The site on this target, an Hfq-related domain-containing protein from Nostocales, poses a mixed chemical problem. Isoleucine, valine and tryptophan lie on its strands among charged and polar residues, beside a helix bearing lysine and glutamine. A binder has to cover the greasy surface while leaving the polar groups with partners or access to water.

Target sequence: MLTTEFDTSLPSIRQVQTLIKQTAVVEFKLLTGDLLTGRVIWQDPNCVCIVDENSQQTTVWKQAIAYIKSVNS

Starting nanobody, numbered sequentially along its chain: QVQLQESGGGLVQPGGSLRLSCAASGSISDDYVVGWYRQVPGKERELVATIFPDDGTTFADSARGRFTISRGNAKNTVYLQMNNLKPEDTAVYYCWSIRTWGYPEETWGQGTQVTVSS

At the start, binder CDR2 lies against target Ile20 through Thr23, Arg39 and Ile41, while CDR3 reaches target Phe6, Gln17 and Trp42 through Pro45. Binder Asp31 forms a salt bridge with target Lys21, and the framework meets target Ser55 and Gln57. Each mutant is made from the best design so far, the incumbent. All structures are computed, and every outcome comes from comparing predicted interfaces rather than from measurement.

Is the Gly56→Ala mutant predicted to retain less affinity than the incumbent?

Result: Yes, it retains less. This CDR2 glycine only grazes target Thr23, yet with alanine the binder cannot be placed reliably. The loop may need glycine's small size or backbone freedom.

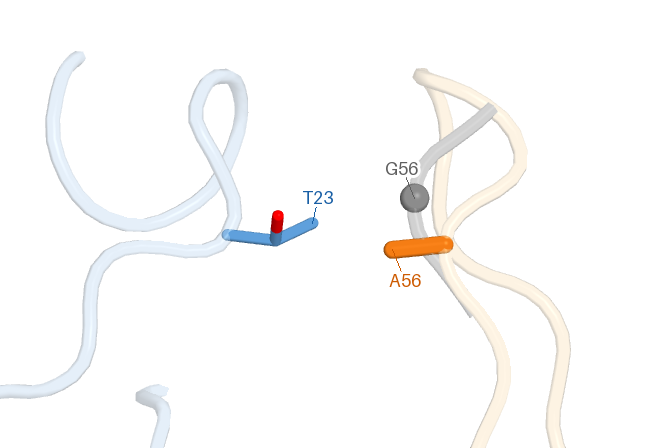
Gly56→Ala beside target Thr23, with the old side chain gray, the new one orange and target residues blue. The close-ups each come from a single predicted structure, whose polar contacts are dashed; the discussion ignores those that don't recur across predictions.

Is Phe52→Leu an upgrade?

Result: No, a predicted downgrade. The CDR2 ring rests on target Ile20, Thr23 and Ile41, whereas the mutant has no dependable pose. Leucine is also hydrophobic, so greasiness alone seems insufficient for this patch.

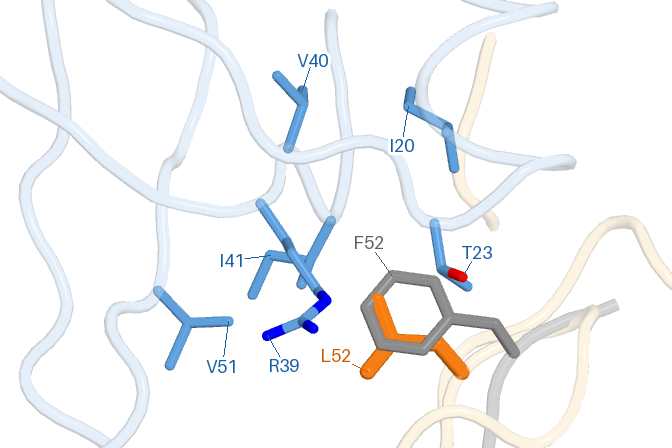
Phe52→Leu with target Ile20, Thr23, Arg39 and Ile41.

Suppose Asp30→Tyr/Ile98→Trp/Thr100→Ser/Gly102→Leu were present. Would the nanobody become a poorer binder?

Result: Yes, a far poorer one is predicted. In CDR3, Ile98 sits against target Trp42, and Thr100 and Gly102 make backbone hydrogen bonds with target Gln43; CDR1 Asp30 is peripheral. Added bulk could disrupt that pairing, but the mutant's placement is uncertain and no single edit can be blamed.

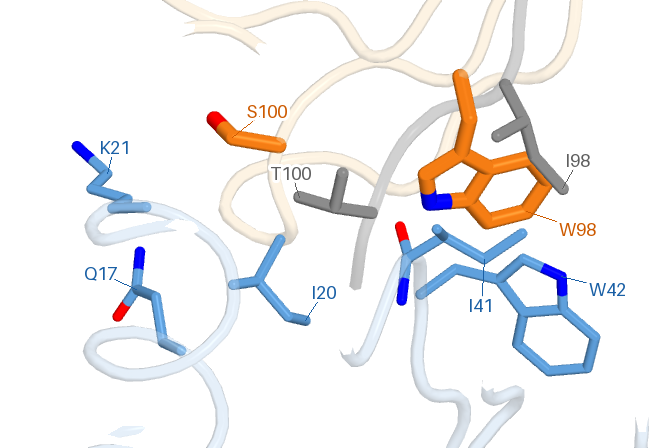
Ile98→Trp/Thr100→Ser with target Gln17, Ile20 and Trp42.

Would Tyr103→Met be a gain or a loss for binding?

Result: Neither, as modelled, so the starting design stays. CDR3 Tyr103 hydrogen-bonds to the target's Thr4 backbone and touches Pro45; methionine lies against target Phe6, Asp44 and Pro45. New contacts with target Ser55 and Gln57 may offset those lost at Ile20 and Lys21.

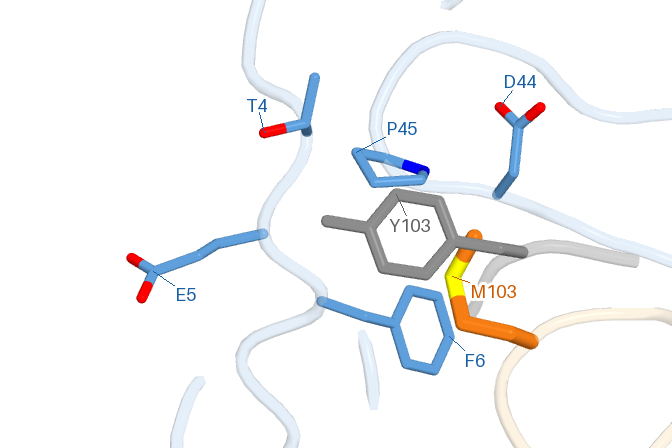
Tyr103→Met with target Thr4, Phe6, Asp44 and Pro45.

Does the Phe52→Val/Phe59→Tyr/Gly102→Ala mutant retain less affinity than the incumbent?

Result: Yes, it is predicted to retain less. No clear binding arrangement emerges. Valine probably cannot span the patch that binder Phe52 covers, although changing Gly102, bonded to the target's Gln43 backbone, or Phe59, at the fringe of the interface, may also matter.

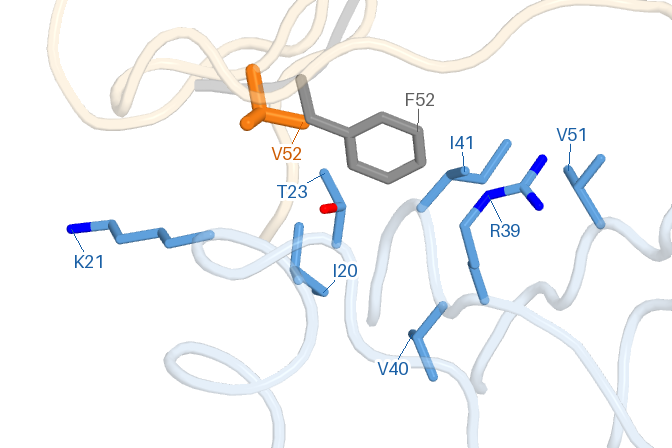
Phe52→Val with target Ile20, Thr23 and Ile41.

Is Trp96→Ile/Thr100→Lys/Pro104→Arg an upgrade?

Result: No, a large predicted downgrade. In CDR3, Trp96 skims target Ile41, Thr100 meets target Gln17 and Ile20, and Pro104 lies along target Trp42 through Asp44. Long, positive side chains may suit the region around target Ile20 and Lys21 poorly, but without a trustworthy pose this is conjecture.

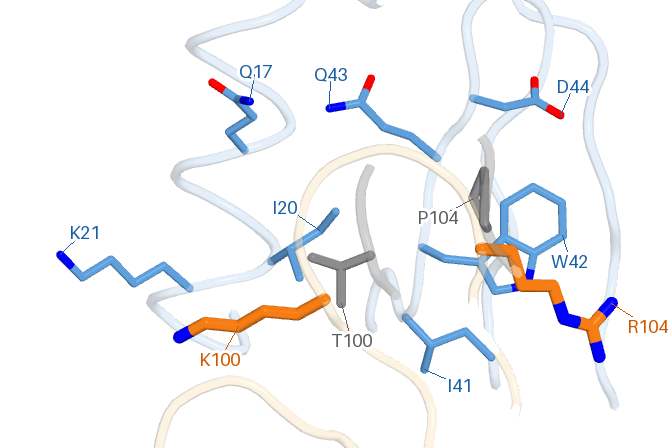
Thr100→Lys/Pro104→Arg with target Ile20, Lys21, Trp42 and Asp44.

Suppose Asp54→Ser/Arg99→Tyr/Thr100→Ile were present. Would the nanobody become a poorer binder?

Result: No, a better one by prediction, and it becomes the incumbent. Binder Ile100 gives up threonine's backbone bond to target Gln43, but bonds to Gln17 through its backbone and covers both Ile20 and Lys21, plausibly favoring their hydrocarbon surfaces. In CDR2, Ser54 hydrogen-bonds to target Thr23 in place of aspartate's contacts with Lys21 and Gln22. Binder Tyr99 makes no lasting contact. The edits' contributions cannot be separated.

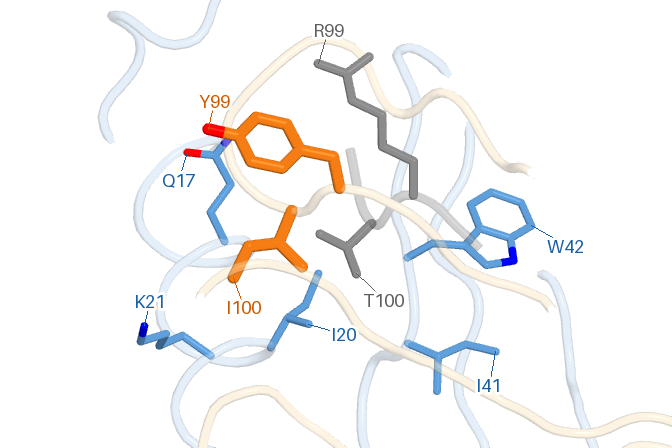
Arg99→Tyr/Thr100→Ile with target Gln17, Ile20, Lys21 and Trp42.

Would Trp101→Ser be a gain or a loss for binding?

Result: A predicted gain, and it is carried forward. In the incumbent, this CDR3 tryptophan leans on target Gln17 and Lys21; serine instead hydrogen-bonds to Lys21. A small hydroxyl group seems to suit these polar helix residues better than a bulky indole.

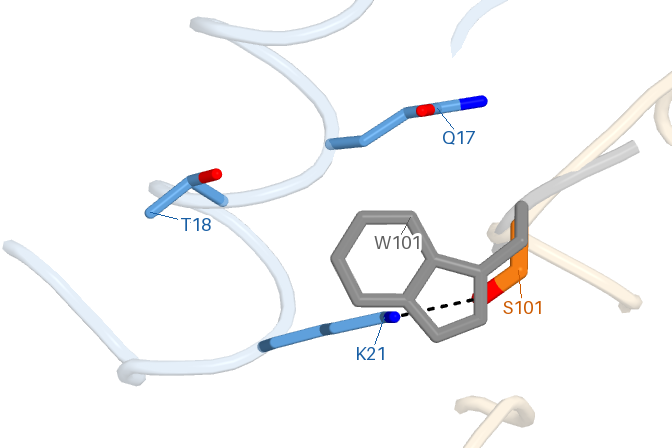
Trp101→Ser with target Gln17, Thr18 and Lys21.

Does the Gly56→Thr mutant retain less affinity than the incumbent?

Result: Yes, its modelled affinity is lower. Threonine presses on target Thr23, which glycine only brushes. However, binder Phe52 leaves target Ile20, and binder Ser54 loses the contacts it has in the incumbent with target Gln22 and the Lys21 backbone. As with alanine, a side chain here may distort CDR2.

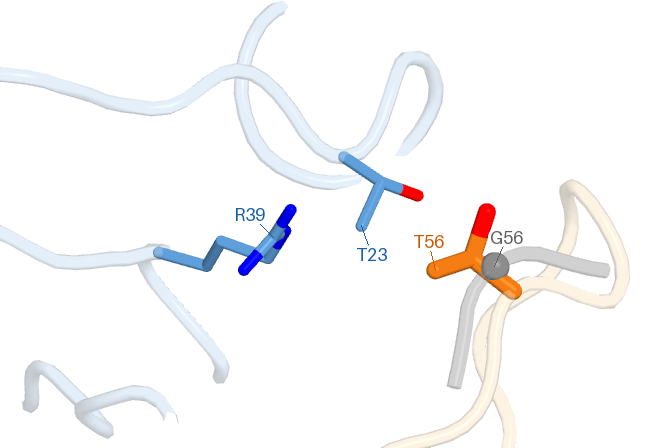
Gly56→Thr with target Thr23 and Arg39.

Is Asp30→Val/Ser54→Asp/Thr58→Leu/Tyr103→Glu an upgrade?

Result: Yes, a predicted upgrade, and the new incumbent. CDR2 Leu58 settles against target Arg39 and Val51, which threonine hardly reaches. Restored binder Asp54 keeps serine's hydrogen bonds and adds packing against target Lys21, whose charge it complements. Either could help, though neither is isolated. Binder position 30 stays marginal, and Glu103 largely gives up tyrosine's contact with target Phe6 and Pro45.

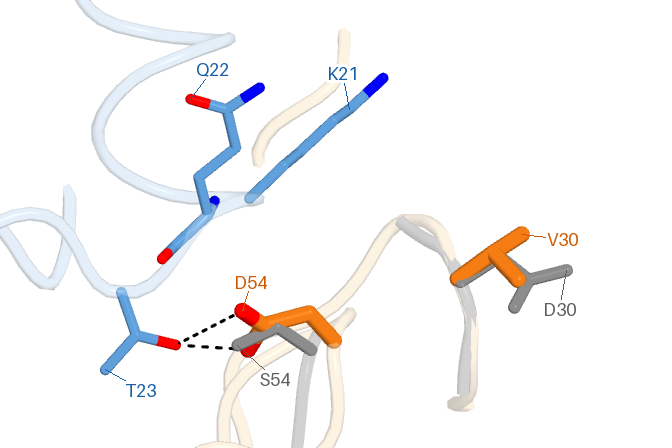
Asp30→Val/Ser54→Asp with target Lys21, Gln22 and Thr23.

Suppose Leu58→Ile/Ile100→Pro/Glu103→Tyr were present. Would the nanobody become a poorer binder?

Result: Yes, a much poorer one in the prediction. Binder Pro100 trades target Gln17 and Lys21 for Trp42 and Gln43, binder Tyr103 regains target Phe6 and Pro45, and binder Ile58 misses target Val51. The binder's Asp31 salt bridge also disappears. The added CDR3 contacts apparently cannot repay these losses.

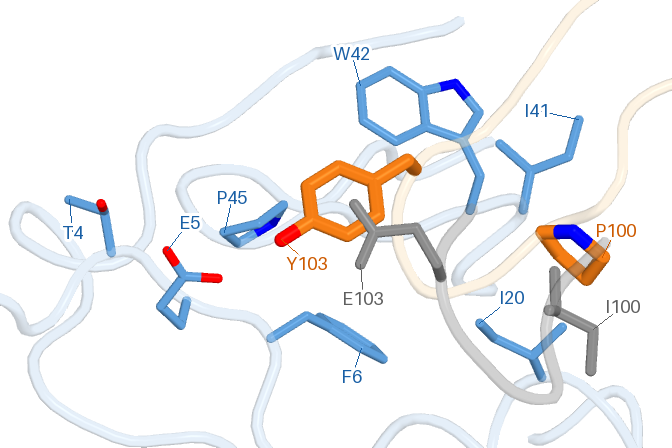
Ile100→Pro/Glu103→Tyr with target Phe6, Ile20, Trp42 and Pro45.

Would Phe52→Ser be a gain or a loss for binding?

Result: A large predicted loss. The ring spans target Ile20, Thr23, Arg39 and Ile41. Serine hydrogen-bonds to Thr23 and the Ile20 backbone instead, while binder Asp31 loses its salt bridge and binder Val33 leaves target Ile41. Polar bonds appear to be a poor substitute for covering this patch.

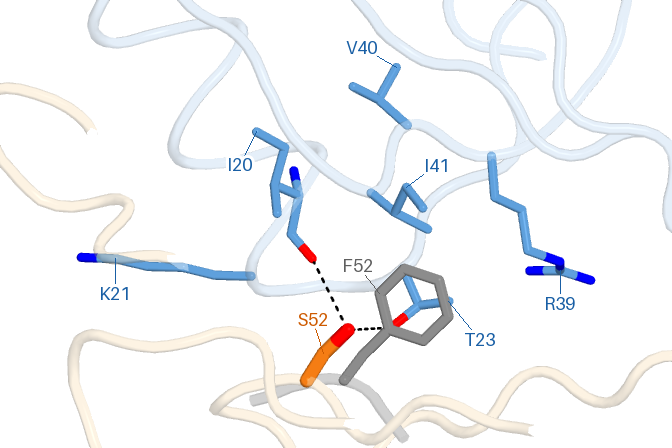
Phe52→Ser with target Ile20, Thr23, Arg39 and Ile41.

Does the Pro53→Tyr mutant retain less affinity than the incumbent?

Result: Yes, far less is predicted. CDR2 Pro53 rests against target Lys21, and the mutant finds no convincing position. Proline's ring may hold the loop in a shape that tyrosine cannot maintain.

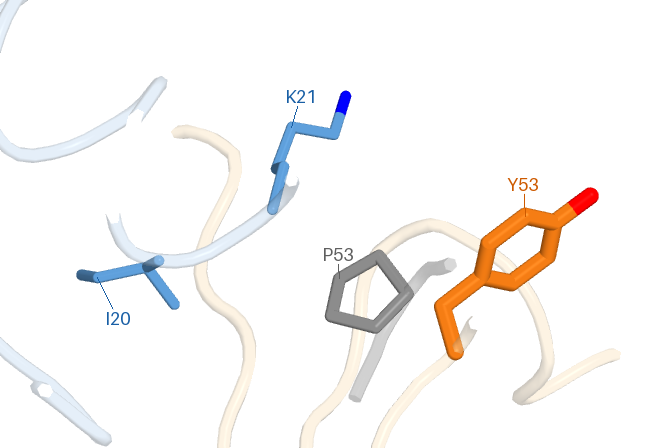
Pro53→Tyr with target Ile20 and Lys21.

Is Ile100→Leu an upgrade?

Result: No, a steep predicted downgrade. Isoleucine fits against target Ile20 and Lys21, while leucine's contacts cannot be assigned with confidence. Because the two are isomers, the position of the branch probably matters, through either packing or loop shape.

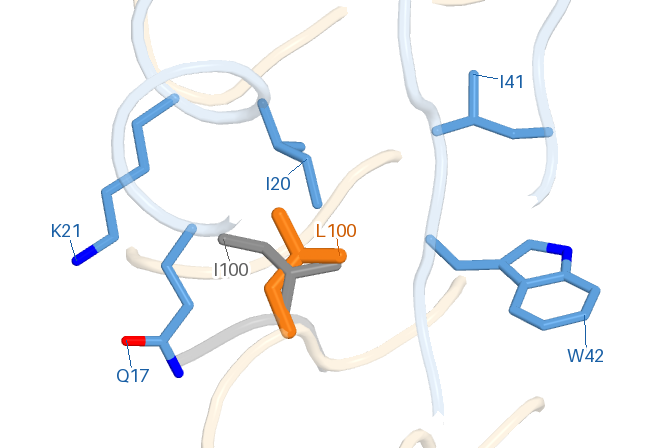
Ile100→Leu with target Gln17, Ile20 and Lys21.

Suppose Gly56→Leu/Leu58→Ile/Gly102→Thr/Glu103→Asp were present. Would the nanobody become a poorer binder?

Result: Yes, it is expected to be far poorer. Of these residues, only Leu58 makes firm contact, with target Arg39 and Val51, and the mutant's pose is unresolved. Earlier single edits make the loss of Gly56 a reasonable suspect, without clearing the others.

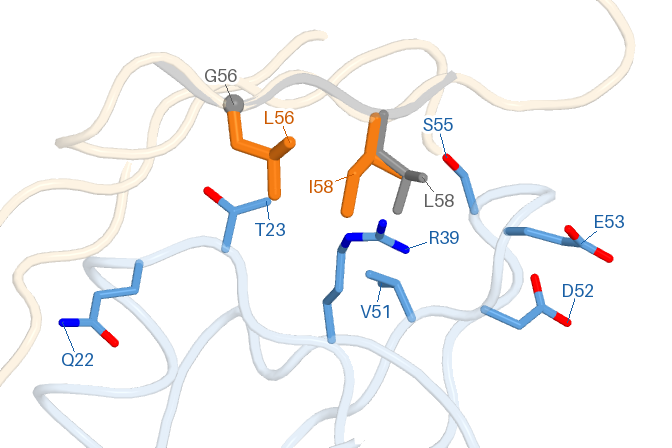
Gly56→Leu/Leu58→Ile with target Thr23, Arg39 and Val51.

Would Asp54→Trp/Leu58→Ala/Ile100→Val/Gly102→Ser be a gain or a loss for binding?

Result: A heavy computed loss. Tryptophan adds bulk where aspartate fits against target Lys21 through Thr23, alanine and valine shorten side chains that supply packing, and serine replaces a flexible glycine. Any of these could contribute; the modelled complex is too uncertain to say.

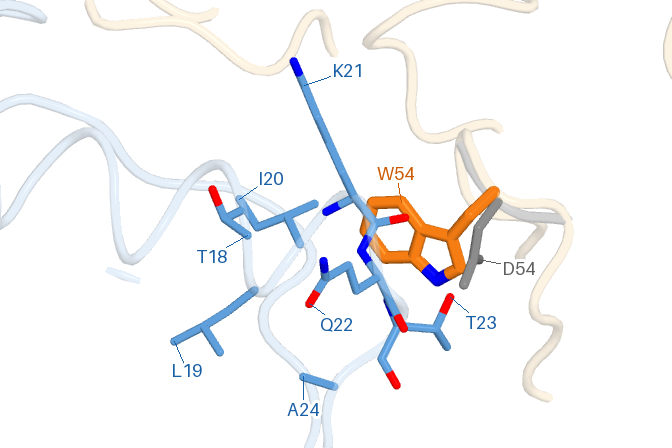
Asp54→Trp with target Lys21, Gln22 and Thr23.

Does the Pro53→Asp mutant retain less affinity than the incumbent?

Result: Yes, much less by prediction. Aspartate replaces proline's packing with a salt bridge to target Lys21, but neighboring binder Asp54 loses its backbone bond to that lysine and its packing against target Lys21 and Gln22. Together with the tyrosine mutant, this suggests that loop geometry outweighs an extra charge pair.

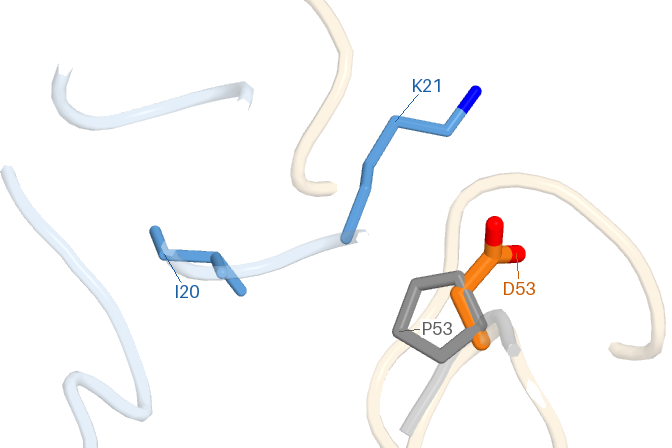
Pro53→Asp with target Ile20 and Lys21.

Is Val30→Ile/Val33→Met/Leu58→Met/Glu103→Trp an upgrade?

Result: No, a major predicted downgrade. CDR1 Val33 contacts target Ile41, and binder Leu58 contacts target Arg39 and Val51; the other two positions are peripheral. Flexible methionines may fit less snugly, but no reliable pose is available to explain the result.

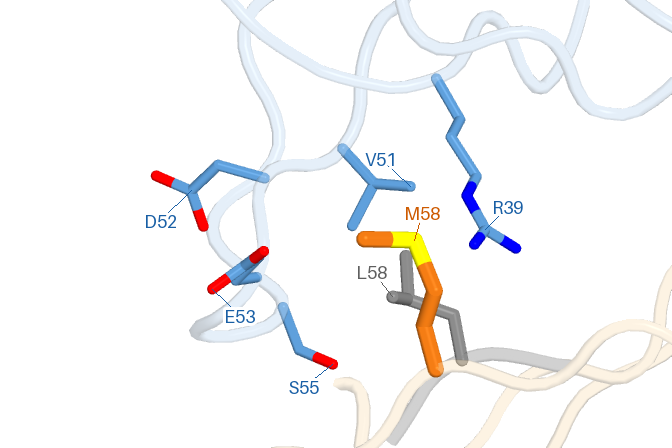
Leu58→Met with target Arg39 and Val51.

The best design overall carries Asp30→Val/Thr58→Leu/Arg99→Tyr/Thr100→Ile/Trp101→Ser/Tyr103→Glu, with position 54 back at aspartate. It is predicted to bind far better than the start, and its interface is modelled with moderate confidence.

Final sequence: QVQLQESGGGLVQPGGSLRLSCAASGSISVDYVVGWYRQVPGKERELVATIFPDDGTLFADSARGRFTISRGNAKNTVYLQMNNLKPEDTAVYYCWSIYISGEPEETWGQGTQVTVSS

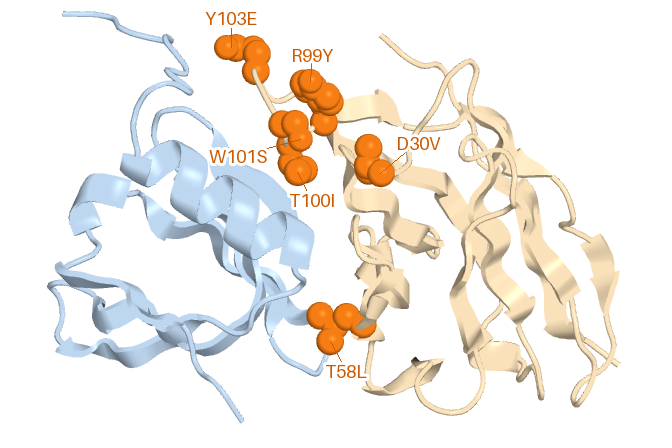
The whole final complex, with the target pale blue, the binder pale orange and side chains that differ from the start as orange spheres.

The predictions favor a binder that covers target Ile20 and Ile41 while surrounding Lys21. In CDR2, that means aromatic Phe52, rigid Pro53, glycine at 56, and a small polar residue such as Asp54 bonding to target Thr23 and the Lys21 backbone. In CDR3, they favor beta-branched Ile100 against the helix and small, polar Ser101, which joins CDR1 Asp31 in engaging the lysine. Binder Leu58 covers target Arg39 and Val51, though its support comes only from combined edits. Binder Val33, Trp96 and Ile98 supply hydrophobic cover for target Ile41 and Trp42, and the framework hydrogen-bonds along target Glu53 through Gln57.

The predictions disfavor shrinking binder Phe52, replacing Pro53, adding a side chain at 56, or treating leucine as interchangeable with Ile100. They also warn against gaining a hydrogen bond or salt bridge at the cost of CDR2's fit against the target's helix.